Researcher: The target is the outer membrane lipoprotein Blc from Alysiella, possibly just one domain of it: MKIPKNTLLSCLLSLMIAPSFAQTPTASAPQKPQSVQSVEKIDVARYMGTWHEIARLPLIYQEKCLGDVQAHYTLQADNTVQIINSCRQANGDVAQSVGKAWLQNQGGSQLKVSFLPKILRWLPIGRGDYWILRLDADYQTVLIGTPNRQYLWVLSRSPKLDERVLQDYLQTAREQGFDLCQLIVNP

The starting minibinder, our first parent sequence, is: SMEELKEELREKLKELDDYLKRNPGAKVTKAIYDLIKEVIETDFVDKLFLAVKVVNEMYMRGIPPDEEQ

Structure prediction before any mutation:
């Protein structure tokens, strides 16, 4: 588990303004930011398939994944999405969870997700939010967040992502008001 | 509405009860089952909402605790 240099530097720079330097971290921080904005529309069928997790904000409960953190999305006949999340654990085993997503807008860019056990998956309350905040024209890199800014992911079709591309996507997240101080970048 | 939610919850309670008898290790399902009963009896949904939210967040990049998927 590594803290990315740019995220750590941003946090440290904010903390290191001890000599009352008039640099305005508060004024350069997003003032009361507007609501999180998803992209207008995606091609849902094209979005399906395998995505590798490059970076994320912490979750409330986290399994220790050593690598191969990925999601596989499959569009179902009823227009819901099957989600299979997986990772490699310390003992070499693959951990897997299965979820379901429902499209919430006509553009396919805002979804609700449930990972409840199958017998409970019908429950309509407490579903997680999955908002696509940025997706490149080639469907190779995606930024996902929650509207309350608690959670964020950068996913890529490849298990490695160019550092400059990653930083550009993280900058989009900062412009959307996300606090990336605790960002986790997968090795 | 709350009444519509409660009717749906009541409908599912029998299926859940039977499932739990067949699956005594289904701890997440059991916890949610108990909270569903609380909502029906008290109209107070906040605990159920929070529990479901936590479980969903655990599973997004975590491992299911002890339940089959």
């Amino acid at each position: 588990m590594k803290i990315p240099k740019n995220t750590l530097l941003s946090c440290l720079l904010s903390l290191m303004i001890a000599p009352s330097f008039a640099q305005t971290p508060t004024a350069s921080a997003p003032q009361k930011p507007q609501s999180v904005q998803s992209v207008e529309k995606i091609d849902v069928a094209r979005y399906m398939g395998t995505w590798h997790e490059i970076a994320r904000l912490p979750l409330i409960y986290q399994e220790k994944c050593l690598g191969d953190v990925q999601a596989h999305y499959t569009l179902q006949a009823d227009n819901t999405v099957q989600i299979i999340n997986s990772c490699r654990q310390a003992n070499g085993d693959v951990a897997q969870s299965v979820g379901k997503a429902w499209l919430q807008n006509q553009g396919g860019s805002q979804l609700k997700v449930s990972f409840l056990p199958k017998i409970l998956r019908w429950l309509p309350i407490g579903r997680g939010d999955y908002w696509i905040l940025r997706l490149d024209a080639d469907y190779q890199t995606v930024l996902i967040g929650t509207p309350n800014r608690q959670y964020l992911w950068v996913l890529s079709r490849s298990p490695k992502l160019d550092e400059r591309v990653l930083q550009d996507y993280l900058q989009t997240a900062r412009e959307q008001g996300f606090d990336l101080c605790q960002l986790i970048v997968n090795p | 509405s709350m009444e519509e939610l409660k009717e749906e919850l009541r409908e599912k309670l029998k299926e859940l009860d039977d499932y739990l008898k067949r699956n005594p290790g289904a701890k997440v399902t059991k916890a949610i089952y108990d909270l569903i009963k609380e909502v029906i009896e008290t109209d107070f949904v906040d605990k159920l909402f929070l529990a479901v939210k936590v479980v969903n967040e655990m599973y997004m990049r975590g491992i299911p605790p002890d339940e089959e998927q």

Where does it sit?

Modeller: Its three helices gather around the target's largely hydrophobic stretch from Phe115 to Gly126, and the end of the third reaches the neighbouring strands. All structures and effects here are computed predictions, not measurements.

Researcher: Classify phenylalanine in place of the binder's Asn56: enhancing, neutral or detrimental?

Modeller: Strongly detrimental to predicted affinity. Asn56, in the third helix, hydrogen-bonds to the target's backbone at Phe115, Leu116 and Gly126. A phenyl ring cannot make those bonds, which probably explains why no reliable complex emerges.

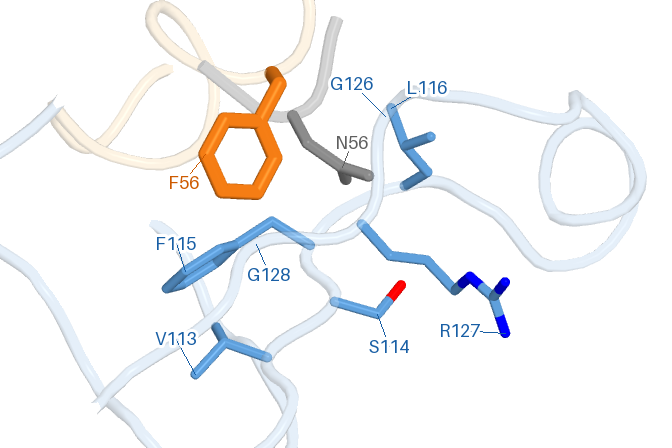
Phenylalanine replacing Asn56 near Phe115, Leu116 and Gly126, with old side chains gray, new ones orange and target residues blue. Only one of the repeated predictions is pictured each time, with dashes for its possible hydrogen bonds; the description keeps to bonds found in a majority of the models.

Researcher: Is leucine in place of Tyr19 a help, a hindrance or neither?

Modeller: A major hindrance to predicted binding. Tyr19, in the first helix, rests against the target's Ile119. Leucine is hydrophobic too, but may lack the ring's reach, and the placement becomes uncertain.

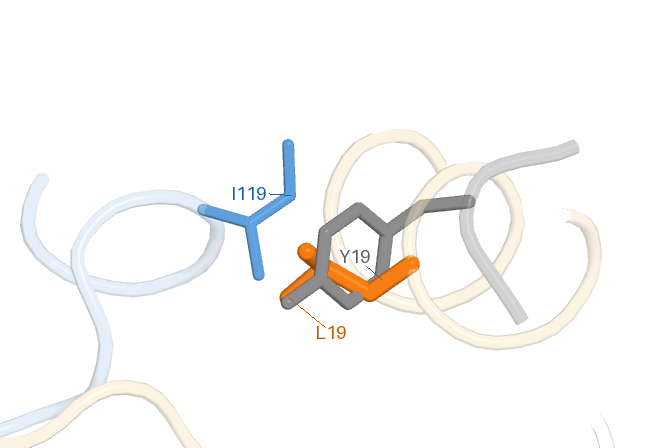
Leucine replacing Tyr19 near the target's Ile119, overlaid on the parent's pose.

Researcher: Tell me plainly whether proline in place of Met60 helps or harms.

Modeller: It harms modelled binding badly, leaving no trustworthy arrangement. Met60 ends the third helix, lying against the target's Phe115 and Trp153 while its backbone hydrogen-bonds to Asn85. Proline probably sacrifices that packing and distorts the backbone.

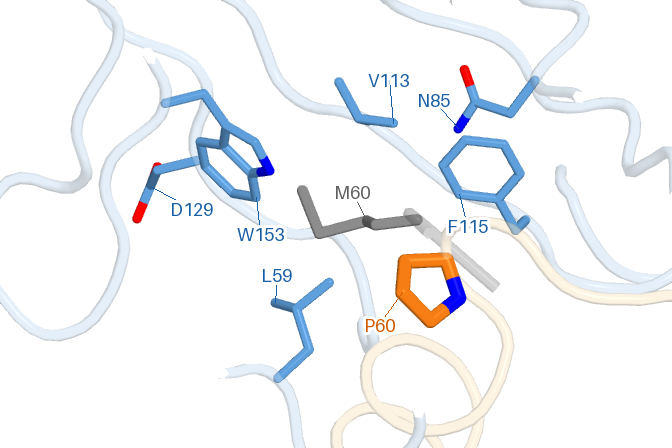
Proline replacing Met60 near the target's Asn85, Phe115 and Trp153.

Researcher: What do phenylalanines in place of Ile32 and Arg61, with asparagine in place of Lys53, do to affinity?

Modeller: They lower predicted affinity sharply, and the docking is doubtful. In the parent, second-helix Ile32 meets the target's Leu120, Lys53 only grazes the surface, and the loop residue Arg61 forms a salt bridge with the target's Glu53. Losing that charge pair could matter, but the changes cannot be separated.

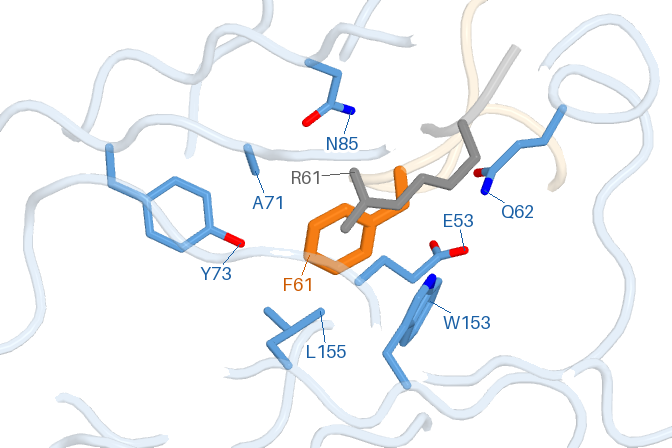
Phenylalanine replacing Arg61 near the target's Glu53, Asn85 and Trp153.

Researcher: True or false: alanine in place of Leu16 would cost binding.

Modeller: True, much of the predicted binding goes, along with any dependable pose. From the first helix, Leu16 covers the target's Ile119 and Leu120. A methyl group is probably too small for that job.

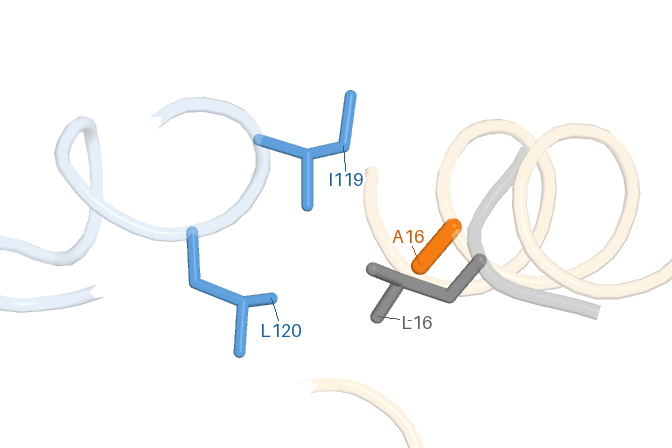
Alanine replacing Leu16 near the target's Ile119 and Leu120.

Researcher: Suppose we put threonine in place of Tyr19, aspartate in place of Pro64 and glutamate in place of Gln69. What happens?

Modeller: Binding is expected to weaken greatly, with no clear placement. The ring beside the target's Ile119 is removed again. In the parent's tail, Pro64 brushes the target's Gln96, while Gln69 touches Val98 and hydrogen-bonds to Arg121. The added acids' own effects remain unknown.

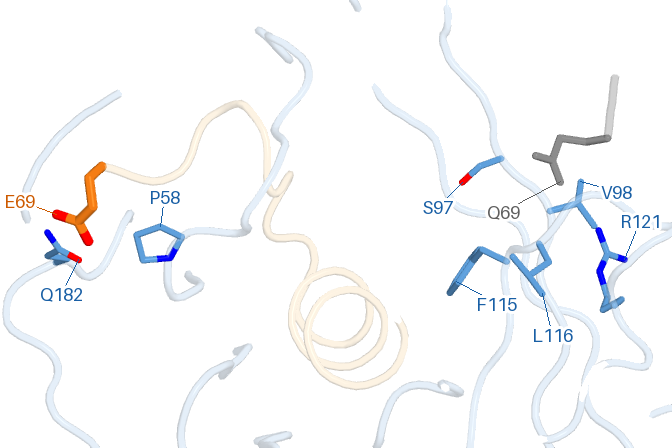
Glutamate replacing Gln69 near the target's Val98 and Arg121, overlaid on the parent's pose.

Researcher: How would you classify a candidate with methionine in place of Leu48, isoleucine in place of Val52 and phenylalanine in place of Met58?

Modeller: Highly detrimental in the prediction, which gives no credible complex. The original third-helix residues meet the target's Ile125, Leu116 and Gly126, and Tyr61, respectively. All stay hydrophobic, so shape may be the problem, though no single change can be blamed.

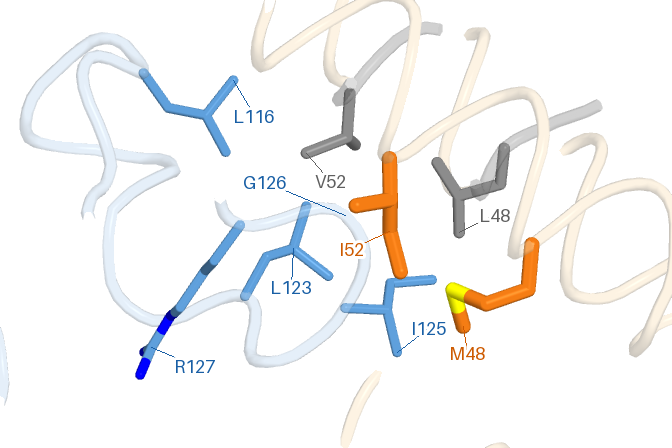
Isoleucine replacing Val52 and methionine replacing Leu48 near the target's Leu116, Ile125 and Gly126, overlaid on the parent's pose.

Researcher: Your verdict on glutamate in place of Leu9, isoleucine in place of Met58 and phenylalanine in place of Tyr59?

Modeller: A severe hindrance to computed binding, and the pose is unresolved. Leu9, Met58 and Tyr59 lie against the target's Trp122, Tyr61 and Phe115, respectively. A charge at a hydrophobic contact with Trp122 is one suspect. Tyr59's hydrogen bond to the target's Ser97 uses its backbone, which phenylalanine shares.

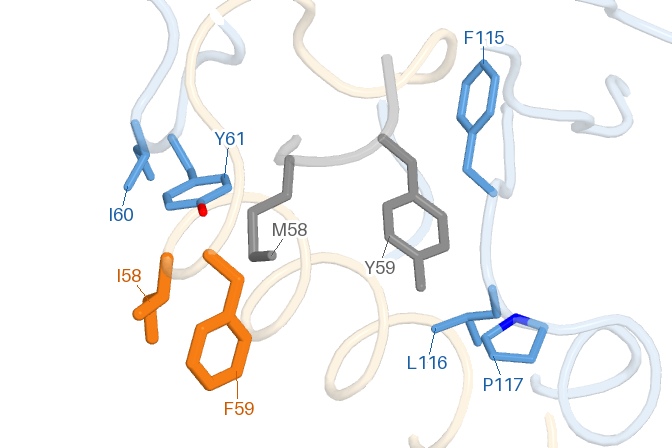
Phenylalanine replacing Tyr59 and isoleucine replacing Met58 near the target's Tyr61 and Phe115, overlaid on the parent's pose.

Researcher: Do valine in place of Glu15, threonine in place of Val52 and methionine in place of Asn56 help or harm?

Modeller: Together they greatly harm predicted binding, and no convincing fit appears. Glu15 originally flanks the target's Ile119. Threonine brings polarity to the contact with the target's Leu116, and methionine lacks Asn56's hydrogen-bonding amide. Any of these could contribute.

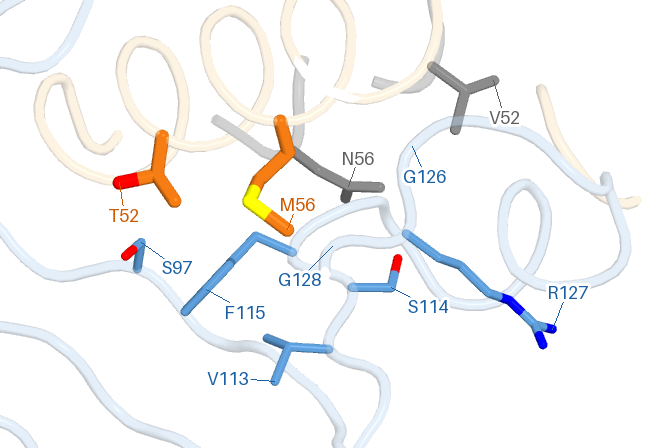
Methionine replacing Asn56 and threonine replacing Val52 near the target's Ser114, Phe115 and Gly126.

Researcher: What happens to affinity with glutamine in place of Asn56, glutamate in place of Met58 and alanine in place of Met60?

Modeller: Modelled affinity falls steeply, with the position uncertain. Glutamine keeps the amide but may overshoot the target's backbone. Both methionines also vanish from their aromatic partners, the target's Tyr61, Phe115 and Trp153, so the cause stays open.

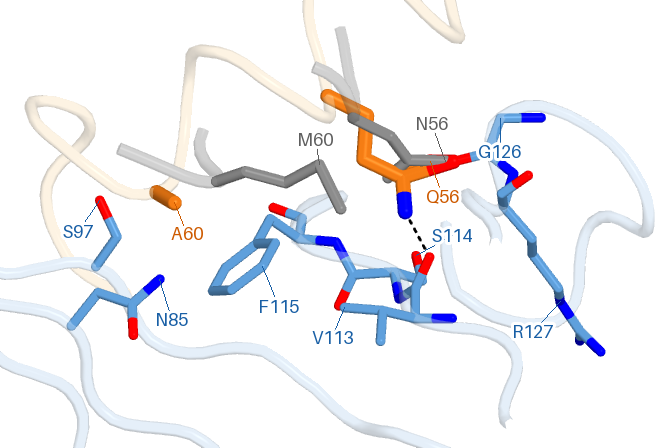
Glutamine replacing Asn56 and alanine replacing Met60 near the target's Asn85, Phe115 and Gly126.

Researcher: True or false: glycine in place of Lys53 would cost binding.

Modeller: True, the predicted loss is large and the pose unreliable. Lys53 only skims the target's Gly126 and Gln150, so contacts don't explain it. Glycine's flexibility may destabilize the third helix.

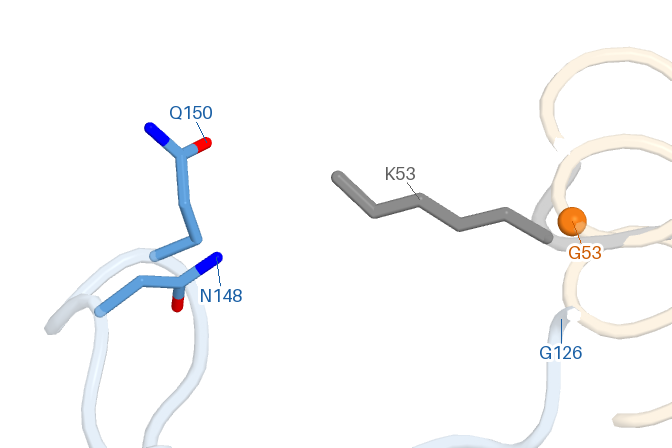
Glycine replacing Lys53 near the target's Gly126 and Gln150.

Researcher: Suppose we introduce phenylalanine in place of Glu15, asparagine in place of Lys53 and histidine in place of Asn56?

Modeller: Binding would probably weaken drastically; the prediction finds no secure placement. Phenylalanine adds bulk beside the target's Ile119, asparagine is a poor helix former, and histidine may not match Asn56's hydrogen-bond geometry. Their shares are unknown.

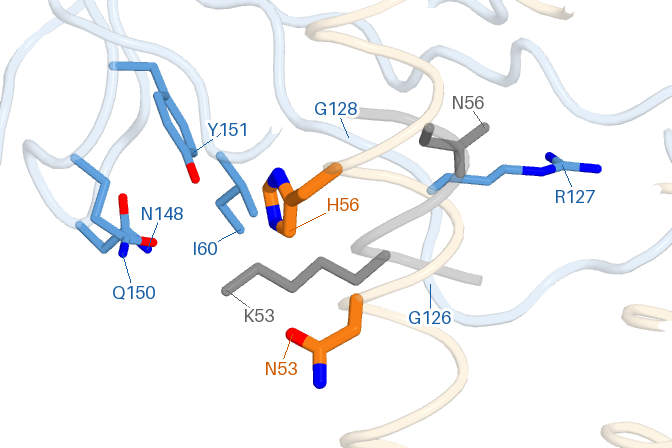
Histidine replacing Asn56 and asparagine replacing Lys53 near the target's Gly126 and Gln150, overlaid on the parent's pose.

Researcher: Is phenylalanine in place of Leu9 enhancing, neutral or detrimental?

Modeller: Enhancing, by prediction. This first-helix leucine meets only the target's Trp122, whereas the ring also reaches Leu123, plausibly burying more hydrophobic surface. The binder's Asn56 also gains a hydrogen bond to the target's Ser114. This candidate becomes the parent sequence.

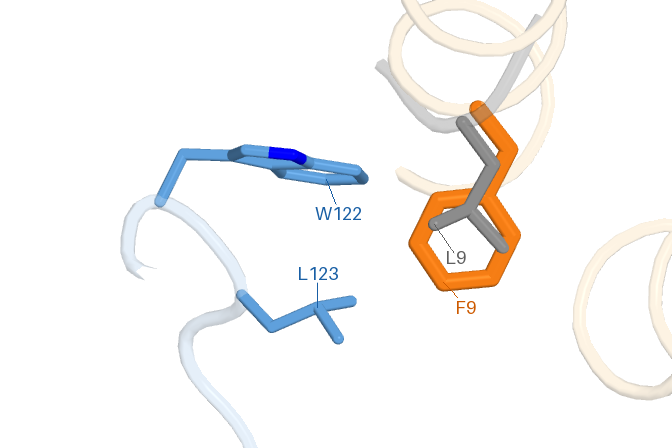
Phenylalanine replacing Leu9 near the target's Trp122 and Leu123.

Researcher: And asparagine in place of Gly62: help, hindrance or neither?

Modeller: A help to predicted binding, so it joins Phe9 in the parent sequence. This loop glycine brushes the target's Tyr61 and Ser97; asparagine brushes Gln96 and Ser97 instead. Asn56's bond to Ser114 disappears, and the contacts offer no clear reason for the gain.

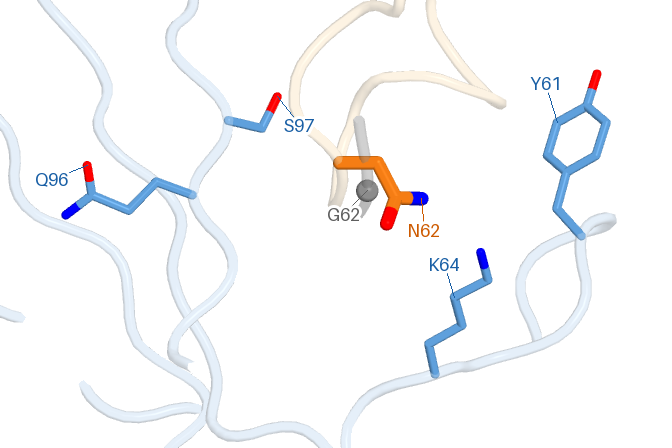
Asparagine replacing Gly62 near the target's Tyr61, Gln96 and Ser97.

Researcher: Tell me whether arginine in place of Lys12, threonine in place of Phe49 and proline in place of Ile63 help or harm.

Modeller: They help modelled binding, and all carry forward. Arg12 keeps lysine's contact with the target's Trp122. Thr49 largely gives up phenylalanine's packing against Ile125 and Gly126, while Pro63, like isoleucine, just skims Gln96 and Ser97. In the binder's tail, Glu68 gains a backbone hydrogen bond with the target's Lys118, and Gln69 bonds to Gln96's backbone and, through its own backbone, to Arg121. Proline may steady the tail, but no change can be credited alone.

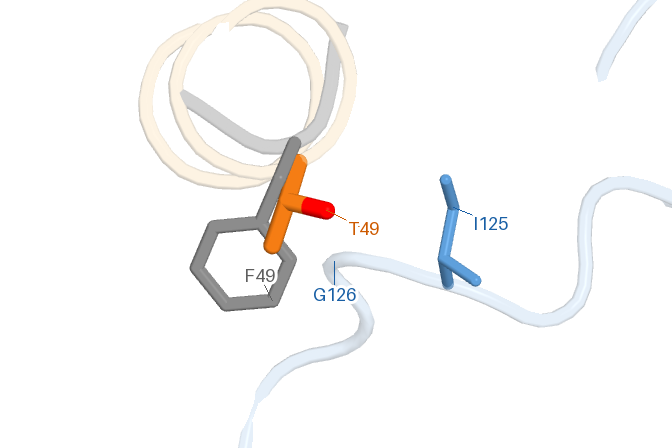
Threonine replacing Phe49 near the target's Ile125 and Gly126.

Researcher: Which design is best overall?

Modeller: The one with Phe9, Arg12, Thr49, Asn62 and Pro63. It is predicted to bind far better than the start, with a confidently modelled interface: SMEELKEEFRERLKELDDYLKRNPGAKVTKAIYDLIKEVIETDFVDKLTLAVKVVNEMYMRNPPPDEEQ

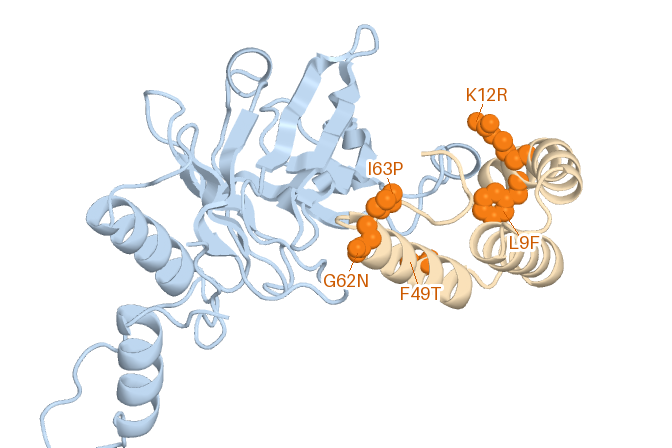
The final complex, target pale blue and binder pale orange, with side chains that differ from the start as orange spheres.

Researcher: So what does this target want from a binder?

Modeller: The predictions favor generous hydrophobic cover for the target's Ile119, Leu120, Trp122 and Leu123, supplied by the binder's Phe9, Leu16, Tyr19 and Ile32. They favor Asn56's short amide against the target's backbone, and Met60 against its Phe115 and Trp153. The best design also keeps Val52 against the target's Leu116 and Arg61 paired with its Glu53 and Glu63, though neither is varied alone. There is room for change at binder positions 49, 62 and 63. The predictions argue against shrinking Leu16 or Tyr19, replacing Asn56, or putting glycine or proline into the third helix at 53 or 60, respectively.